# Mutations in a minibinder against holo-[acyl-carrier-protein] synthase

The target was holo-[acyl-carrier-protein] synthase.

Target sequence: MIVGLGTDIVEIERIEQKVPQAGDHEALAKCRLAKRVLTESEMAIFVASSKPGRYLAKRFAAKEAAAKALGTGIGRGVSFQHIEISNDANGAPQVNFSGGAAERLALLSGVRGHLSIADEKHYATATVILES

Starting binder sequence: DPRDEGASPETVRKALEAYIRMYEREGEYEKAARVRDFLRRNPNASFREFQRFVPAFFRYFRQ

Predicted structure:
Amino acid sequence: MIVGLGTDIVEIERIEQKVPQAGDHEALAKCRLAKRVLTESEMAIFVASSKPGRYLAKRFAAKEAAAKALGTGIGRGVSFQHIEISNDANGAPQVNFSGGAAERLALLSGVRGHLSIADEKHYATATVILES
Amino acid sequence: DPRDEGASPETVRKALEAYIRMYEREGEYEKAARVRDFLRRNPNASFREFQRFVPAFFRYFRQ
Repeated sequence: MIVGLGTDIVEIERIEQKVPQAGDHEALAKCRLAKRVLTESEMAIFVASSKPGRYLAKRFAAKEAAAKALGTGIGRGVSFQHIEISNDANGAPQVNFSGGAAERLALLSGVRGHLSIADEKHYATATVILES
Repeated sequence: DPRDEGASPETVRKALEAYIRMYEREGEYEKAARVRDFLRRNPNASFREFQRFVPAFFRYFRQ
């Protein structure tokens, strides 16, 4: 049963203008937007990415979509740090909830999220479905 | 697509070396040592091998 649905779209250039160049690892690790949006695990991948701005834009869109699916958006006890995006063995994105986001998921009787991310030259979009 | 965010083994190695320096500067010597151990065992780690290491690394220190 679907207990939540959220989508978001982000202009990649809006994110890229706040992100240091690929390969500048210490500057990337200190990026304020990245530190706010990314978990420690995601930050490590971001720092090593060949396209860190696009990585961050996709995670930003995915976490906004996940928070909308929870019914709160970012806020009301749900933060970016409570939502972690990883990849399975096939490279498909996975969403994991902790803290306030996990509490919201439980209130919806949700047990898992499904995430799809798409991007092209200028935009990244994400959709999240929550399932009981 | 995670393939769009990939990096060469050289870029992965340089990023891990930067993390070692940052951890040591912060006094996080156990974390620095664990990253060094990964690099010693996997000197040409692919981006996918790096992606698998990262969650396990943070899970280890969260306990």

All structures and binding outcomes described here were computed, and none was checked by experiment.

Step 1. The mutation A15→P, in the binder's first helix, was predicted to weaken binding severely. Alanine had rested against target H25 and A48, whereas the proline variant could not be placed reliably on the target. Proline lacks the amide hydrogen needed for helical hydrogen bonding, so it probably distorted this contact helix. The starting design remained the incumbent, the best design so far.

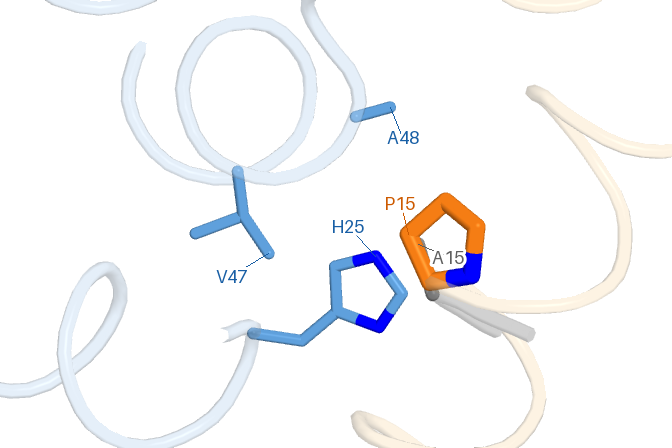
Binder A15→P beside target H25, V47 and A48, with the old side chain in gray, the new one in orange and target residues in blue. The close-ups each come from a single predicted structure, whose polar contacts are dashed; the discussion ignores those that don't recur across predictions.

Step 2. With F58→H in its third helix, the binder scored far below the incumbent. Phenylalanine had lain against target E40 and S41, and histidine gave no dependable model of the complex. Although both target residues are polar, their carbon atoms may offer a surface better suited to a phenyl ring than to a smaller, polar imidazole.

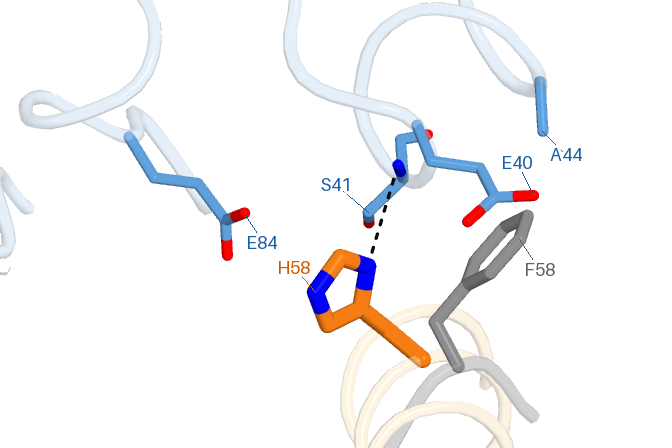
Binder F58→H with target E40, S41, A44 and E84.

Step 3. V54→I, also in the third helix, underperformed the incumbent in silico. Valine had touched target S41, A44 and I45; isoleucine kept S41 and A44 but lost I45. Both side chains are nonpolar and β-branched, which suggested that the extra carbon fitted poorly against the target helix.

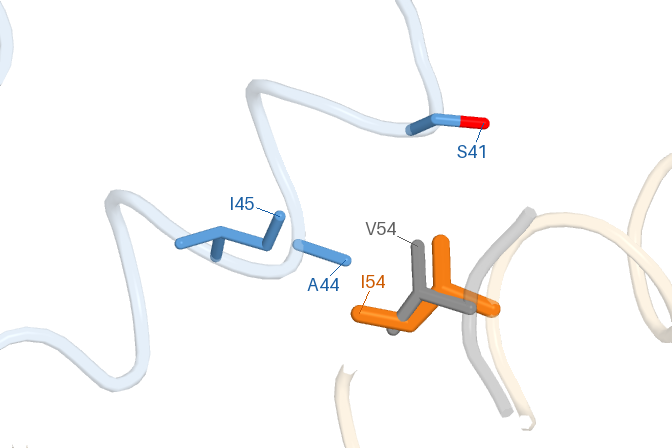
Binder V54→I facing target S41, A44 and I45.

Step 4. A binder carrying Y19→F in its first helix was predicted to bind much more weakly than the incumbent. Tyrosine had packed against target A44 and V47, and removing just its hydroxyl left the binding geometry uncertain. The contacts did not explain this sensitivity, since they included no hydrogen bond from that hydroxyl to the target.

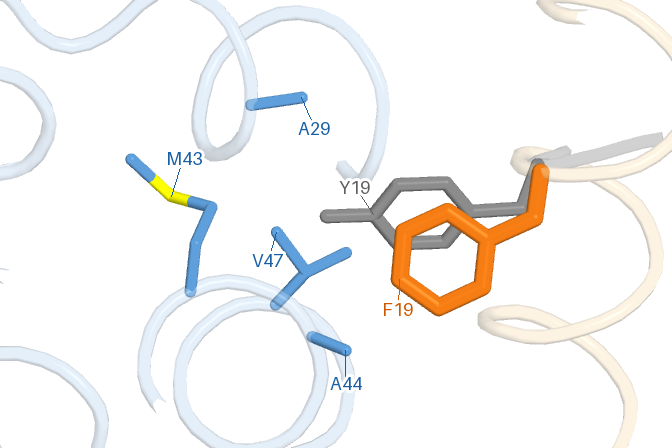
Binder Y19→F, laid onto the incumbent's pose, near target A29, M43, A44 and V47.

Step 5. At the same position, Y19→K was predicted to impair binding greatly. No credible complex emerged once lysine replaced the ring that had covered target A44 and V47. A flexible, charged side chain is a poor match for such a nonpolar patch, but the phenylalanine result implied that the position needed more than an uncharged ring.

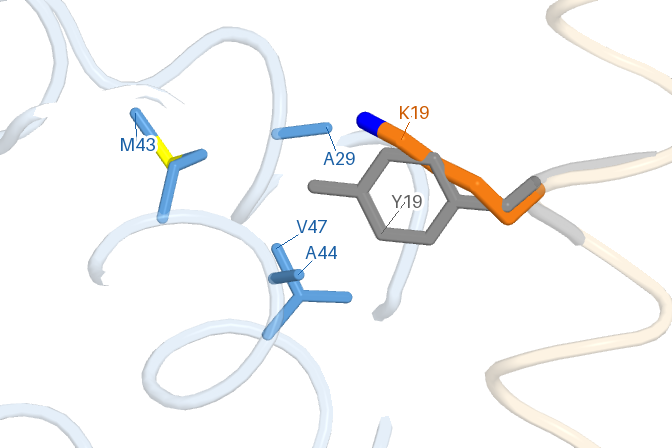
Binder Y19→K, superimposed on the incumbent's pose, with target A29, M43, A44 and V47.

Step 6. The third-helix mutation F58→E scored far below the incumbent. The ring's contact with target E40 and S41 gave way to an unresolved binding mode. Repulsion from target E40 may have contributed, although loss of the phenyl ring would account for both this result and the one with histidine.

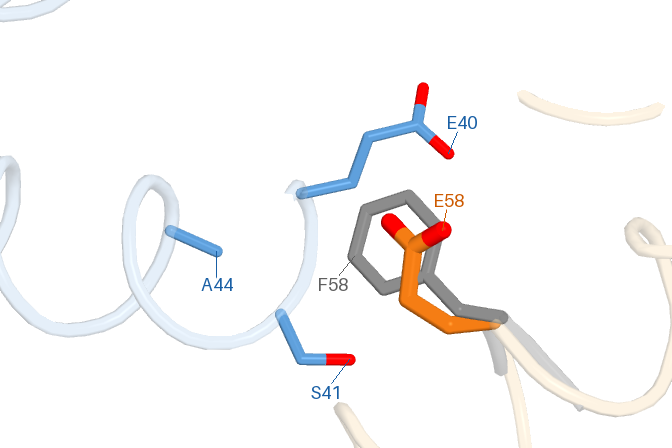
Binder F58→E, laid onto the incumbent's pose, beside target E40, S41 and A44.

Step 7. Together, A15→G and R25→K in the first helix were predicted to weaken binding sharply. Binder A15 had contacted target H25 and A48, and binder R25 had formed a salt bridge with target E26; the double mutant had no trustworthy placement. Glycine removes a packing methyl group and tends to loosen helices, while lysine keeps arginine's charge but changes its reach and hydrogen bonding. Either or both could have been responsible.

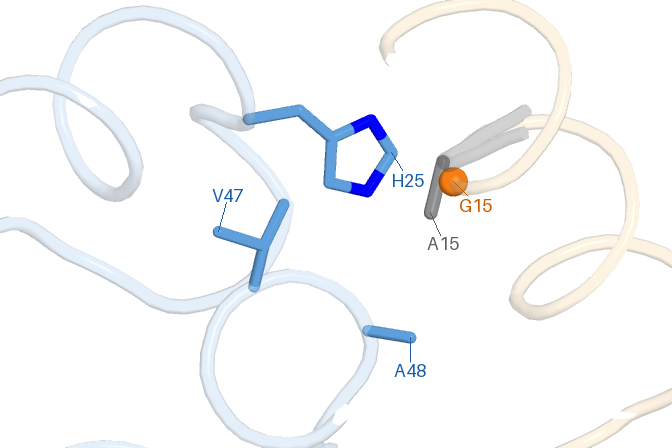
Binder A15→G, overlaid on the incumbent's pose, with target H25, V47 and A48.

Step 8. The R21→L variant, altered in the first helix, was predicted to bind more weakly than the incumbent. Arginine had paired with the carboxylate of target E26, whereas leucine found no lasting partner. Elsewhere, the salt bridge from binder E5 to target K58 also disappeared. Lost charge pairing was the likely cost.

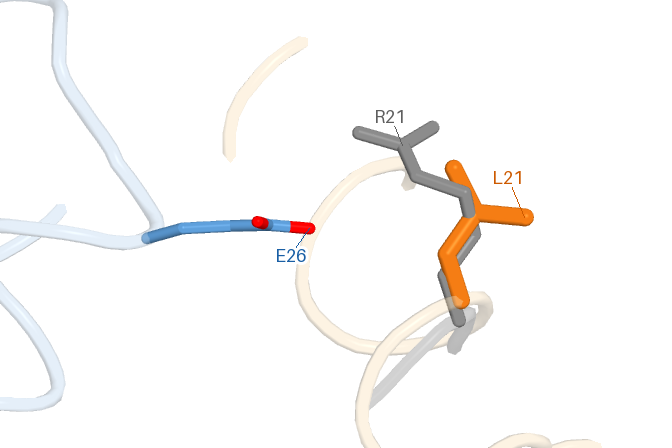
Binder R21→L next to target E26.

Step 9. F58→L in the third helix underperformed the incumbent in silico by a wide margin. With leucine replacing the ring that had met target E40 and S41, the binder took up no reliable position. Because leucine is also nonpolar, the size or flat face of phenylalanine appeared to matter beyond its hydrophobicity.

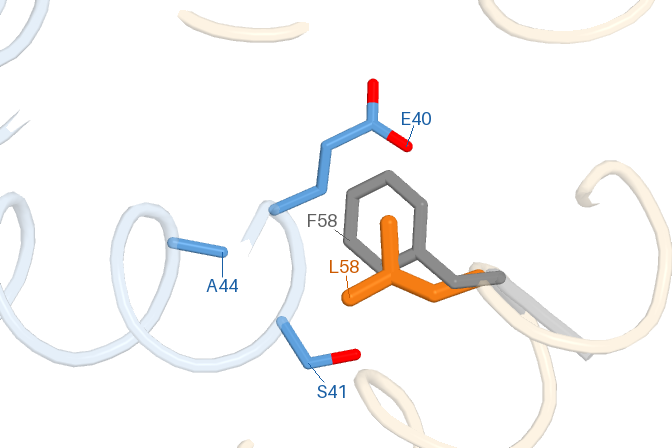
Binder F58→L, laid onto the incumbent's pose, near target E40, S41 and A44.

Step 10. G6→P in the N-terminal loop, combined with V12→I in the first helix, was predicted to strengthen binding. Glycine's backbone had hydrogen-bonded to target S50, but proline made no persistent contact, and neither did valine or isoleucine at binder position 12. Binder E5 left target Y55, K58 and R59 and formed a salt bridge with target K51. Proline may have stiffened the loop in a useful shape, or isoleucine may have stabilized the helix, but their effects were not separated. Both mutations passed into the new incumbent.

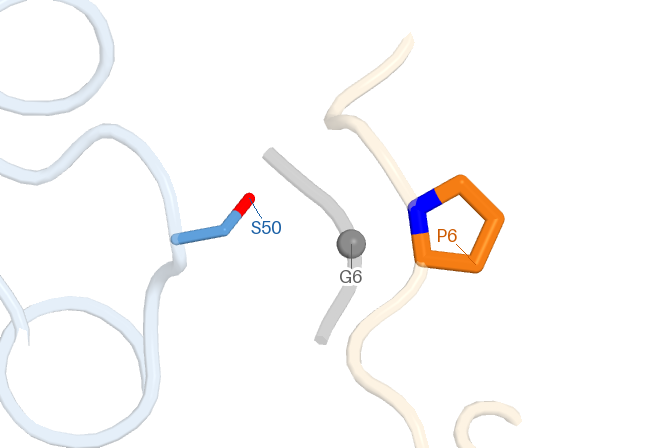
Binder G6→P beside target S50.

Step 11. Reversing a loop charge with E5→R gave a design that scored far below the incumbent. Glutamate had formed the salt bridge with target K51, and the arginine variant yielded no convincing complex. A positive side chain could not keep that pairing and was plausibly repelled by the lysine.

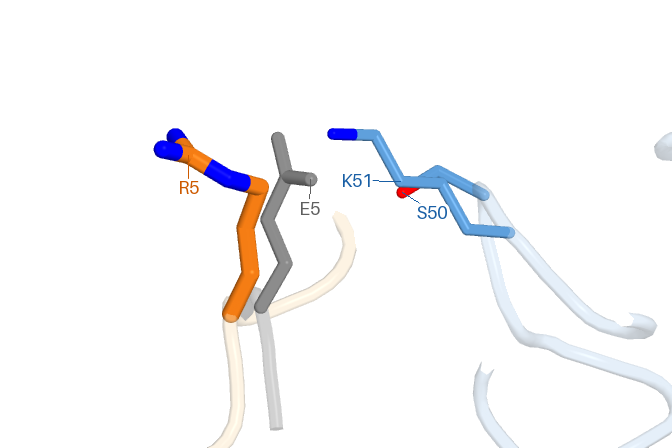
Binder E5→R, superimposed on the incumbent's pose, with target S50 and K51.

Step 12. M22→R in the first helix and V54→L in the third were jointly predicted to impair binding severely. In the incumbent, methionine lay against target E26 and A29, and valine against target S41 and A44; the variant's placement was uncertain. Arginine might have been expected to pair with E26, but its charge could suit the nonpolar A29 poorly. Leucine, like isoleucine earlier, may have been too bulky. Neither mutation could be blamed individually.

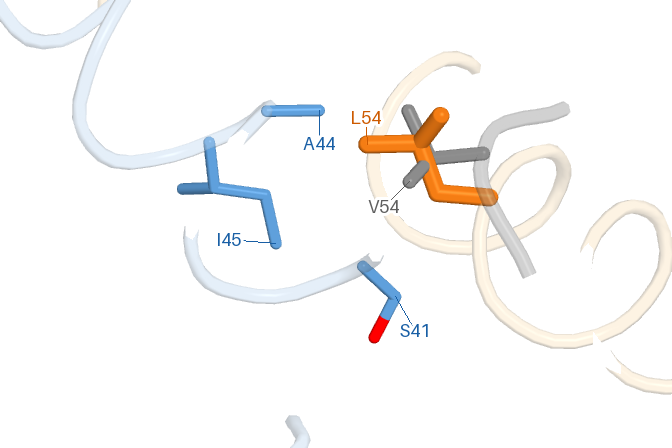
Binder V54→L facing target S41, A44 and I45.

Step 13. F58→Y in the third helix was predicted to weaken binding relative to the incumbent. Tyrosine still lay against target E40 and S41, so the contacts alone did not explain the decline; partial burial of its hydroxyl was one possibility. The loss was milder than with histidine, glutamate or leucine, consistent with a preference for a six-membered aromatic ring.

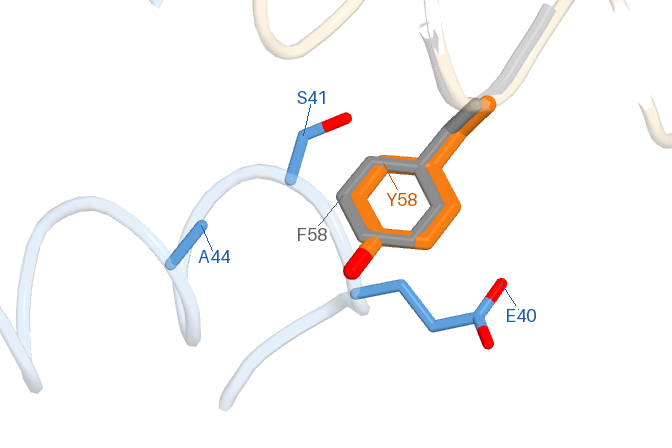
Binder F58→Y with target E40, S41 and A44.

Step 14. A design with both D1→S and E5→Y in the loop was predicted to bind far more weakly than the incumbent. Binder D1 had been linked to target K58 and D119 by backbone hydrogen bonding, and binder E5 had paired with target K51. No well-defined complex was obtained for the variant. Both mutations removed negative charge near target lysines, a plausible cause, although their shares were unknown.

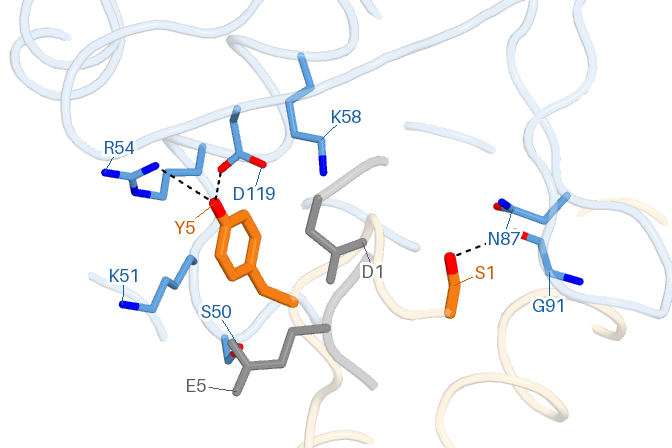
Binder E5→Y and D1→S among target S50, K51, R54, K58, N87, G91 and D119.

Step 15. With Q51→R in the third helix, the binder outperformed the incumbent in silico. Glutamine had hydrogen-bonded to target N87, and arginine did so too while also packing against that residue. The longer side chain probably helped by adding contact surface without giving up the polar interaction. This variant became the incumbent.

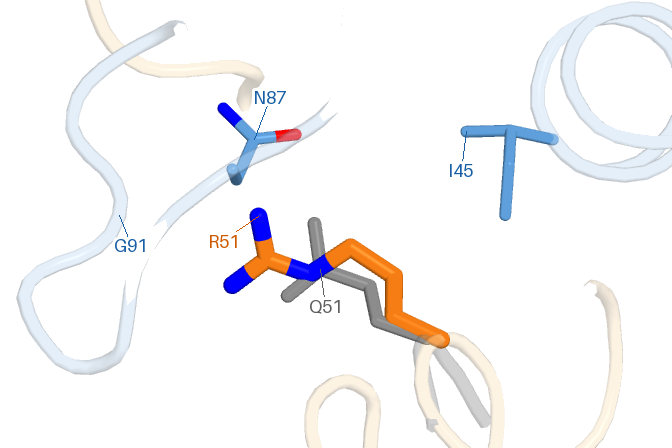
Binder Q51→R near target I45, N87 and G91.

Step 16. A33→N, in the second helix, scored about level with the incumbent. Neither alanine nor asparagine engaged the target consistently, which probably explained the tolerance for a larger, polar group. The mutation was not carried forward.

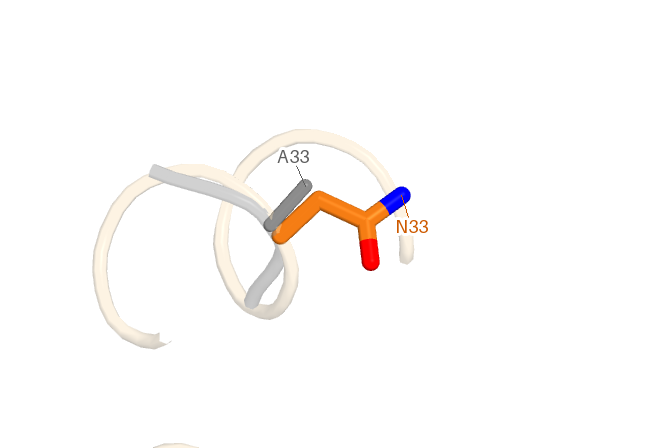
Binder A33→N, with no target residue close enough to be drawn.

Step 17. The first-helix mutation T11→N was predicted to improve binding over the incumbent. Threonine had only grazed target H25 and A48, and asparagine brushed these and S50 just as lightly. New packing appeared elsewhere: binder A7 met target A48, binder K14 met target H25, and binder F50 met target A44. The benefit therefore seemed indirect, perhaps a closer seating of the binder as a whole. The mutation was kept.

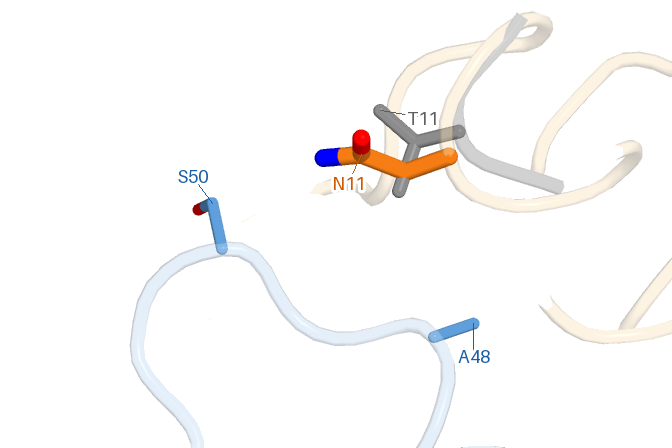
Binder T11→N beside target A48 and S50.

The best design carried G6→P, T11→N, V12→I and Q51→R. It was predicted to bind far more tightly than the starting design, and its interface was modelled with confidence.

Final binder sequence: DPRDEPASPENIRKALEAYIRMYEREGEYEKAARVRDFLRRNPNASFREFRRFVPAFFRYFRQ

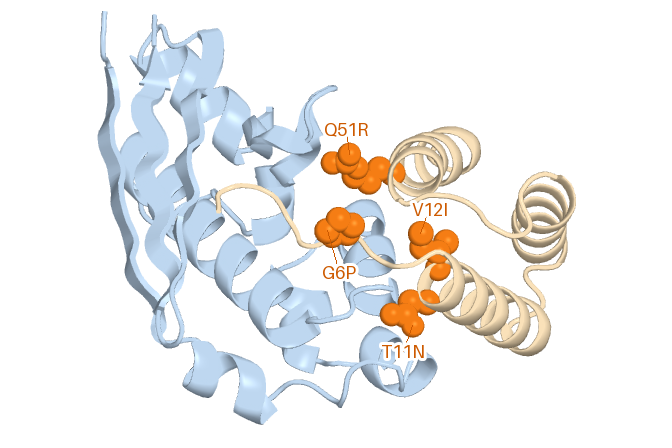
The final complex, with the target in pale blue, the binder in pale orange and the side chains that differ from the start as orange spheres.

The predictions favored a closely fitted, largely nonpolar binder face against the target helix spanning E40 to A48. On the binder, this meant a small, helix-forming alanine at position 15, tyrosine at 19, a compact valine at 54 and phenylalanine at 58. Binder A18, M22, F47 and F50 added further packing, although none was tested alone.

Around this core, the predictions favored complementary polar groups: binder R21 and R25 opposite target E26, binder R51 against target I45 and N87, and an acidic loop in which binder D4 and E5 paired with target R59 and K51, respectively. They also favored binder N11 and the combination of P6 with I12. The predicted gains came from outside the packed core, while the changes to avoid were helix-breaking residues at binder position 15, extra bulk at 54, even conservative replacements of Y19 or F58, and loss of the charges facing target E26 and K51.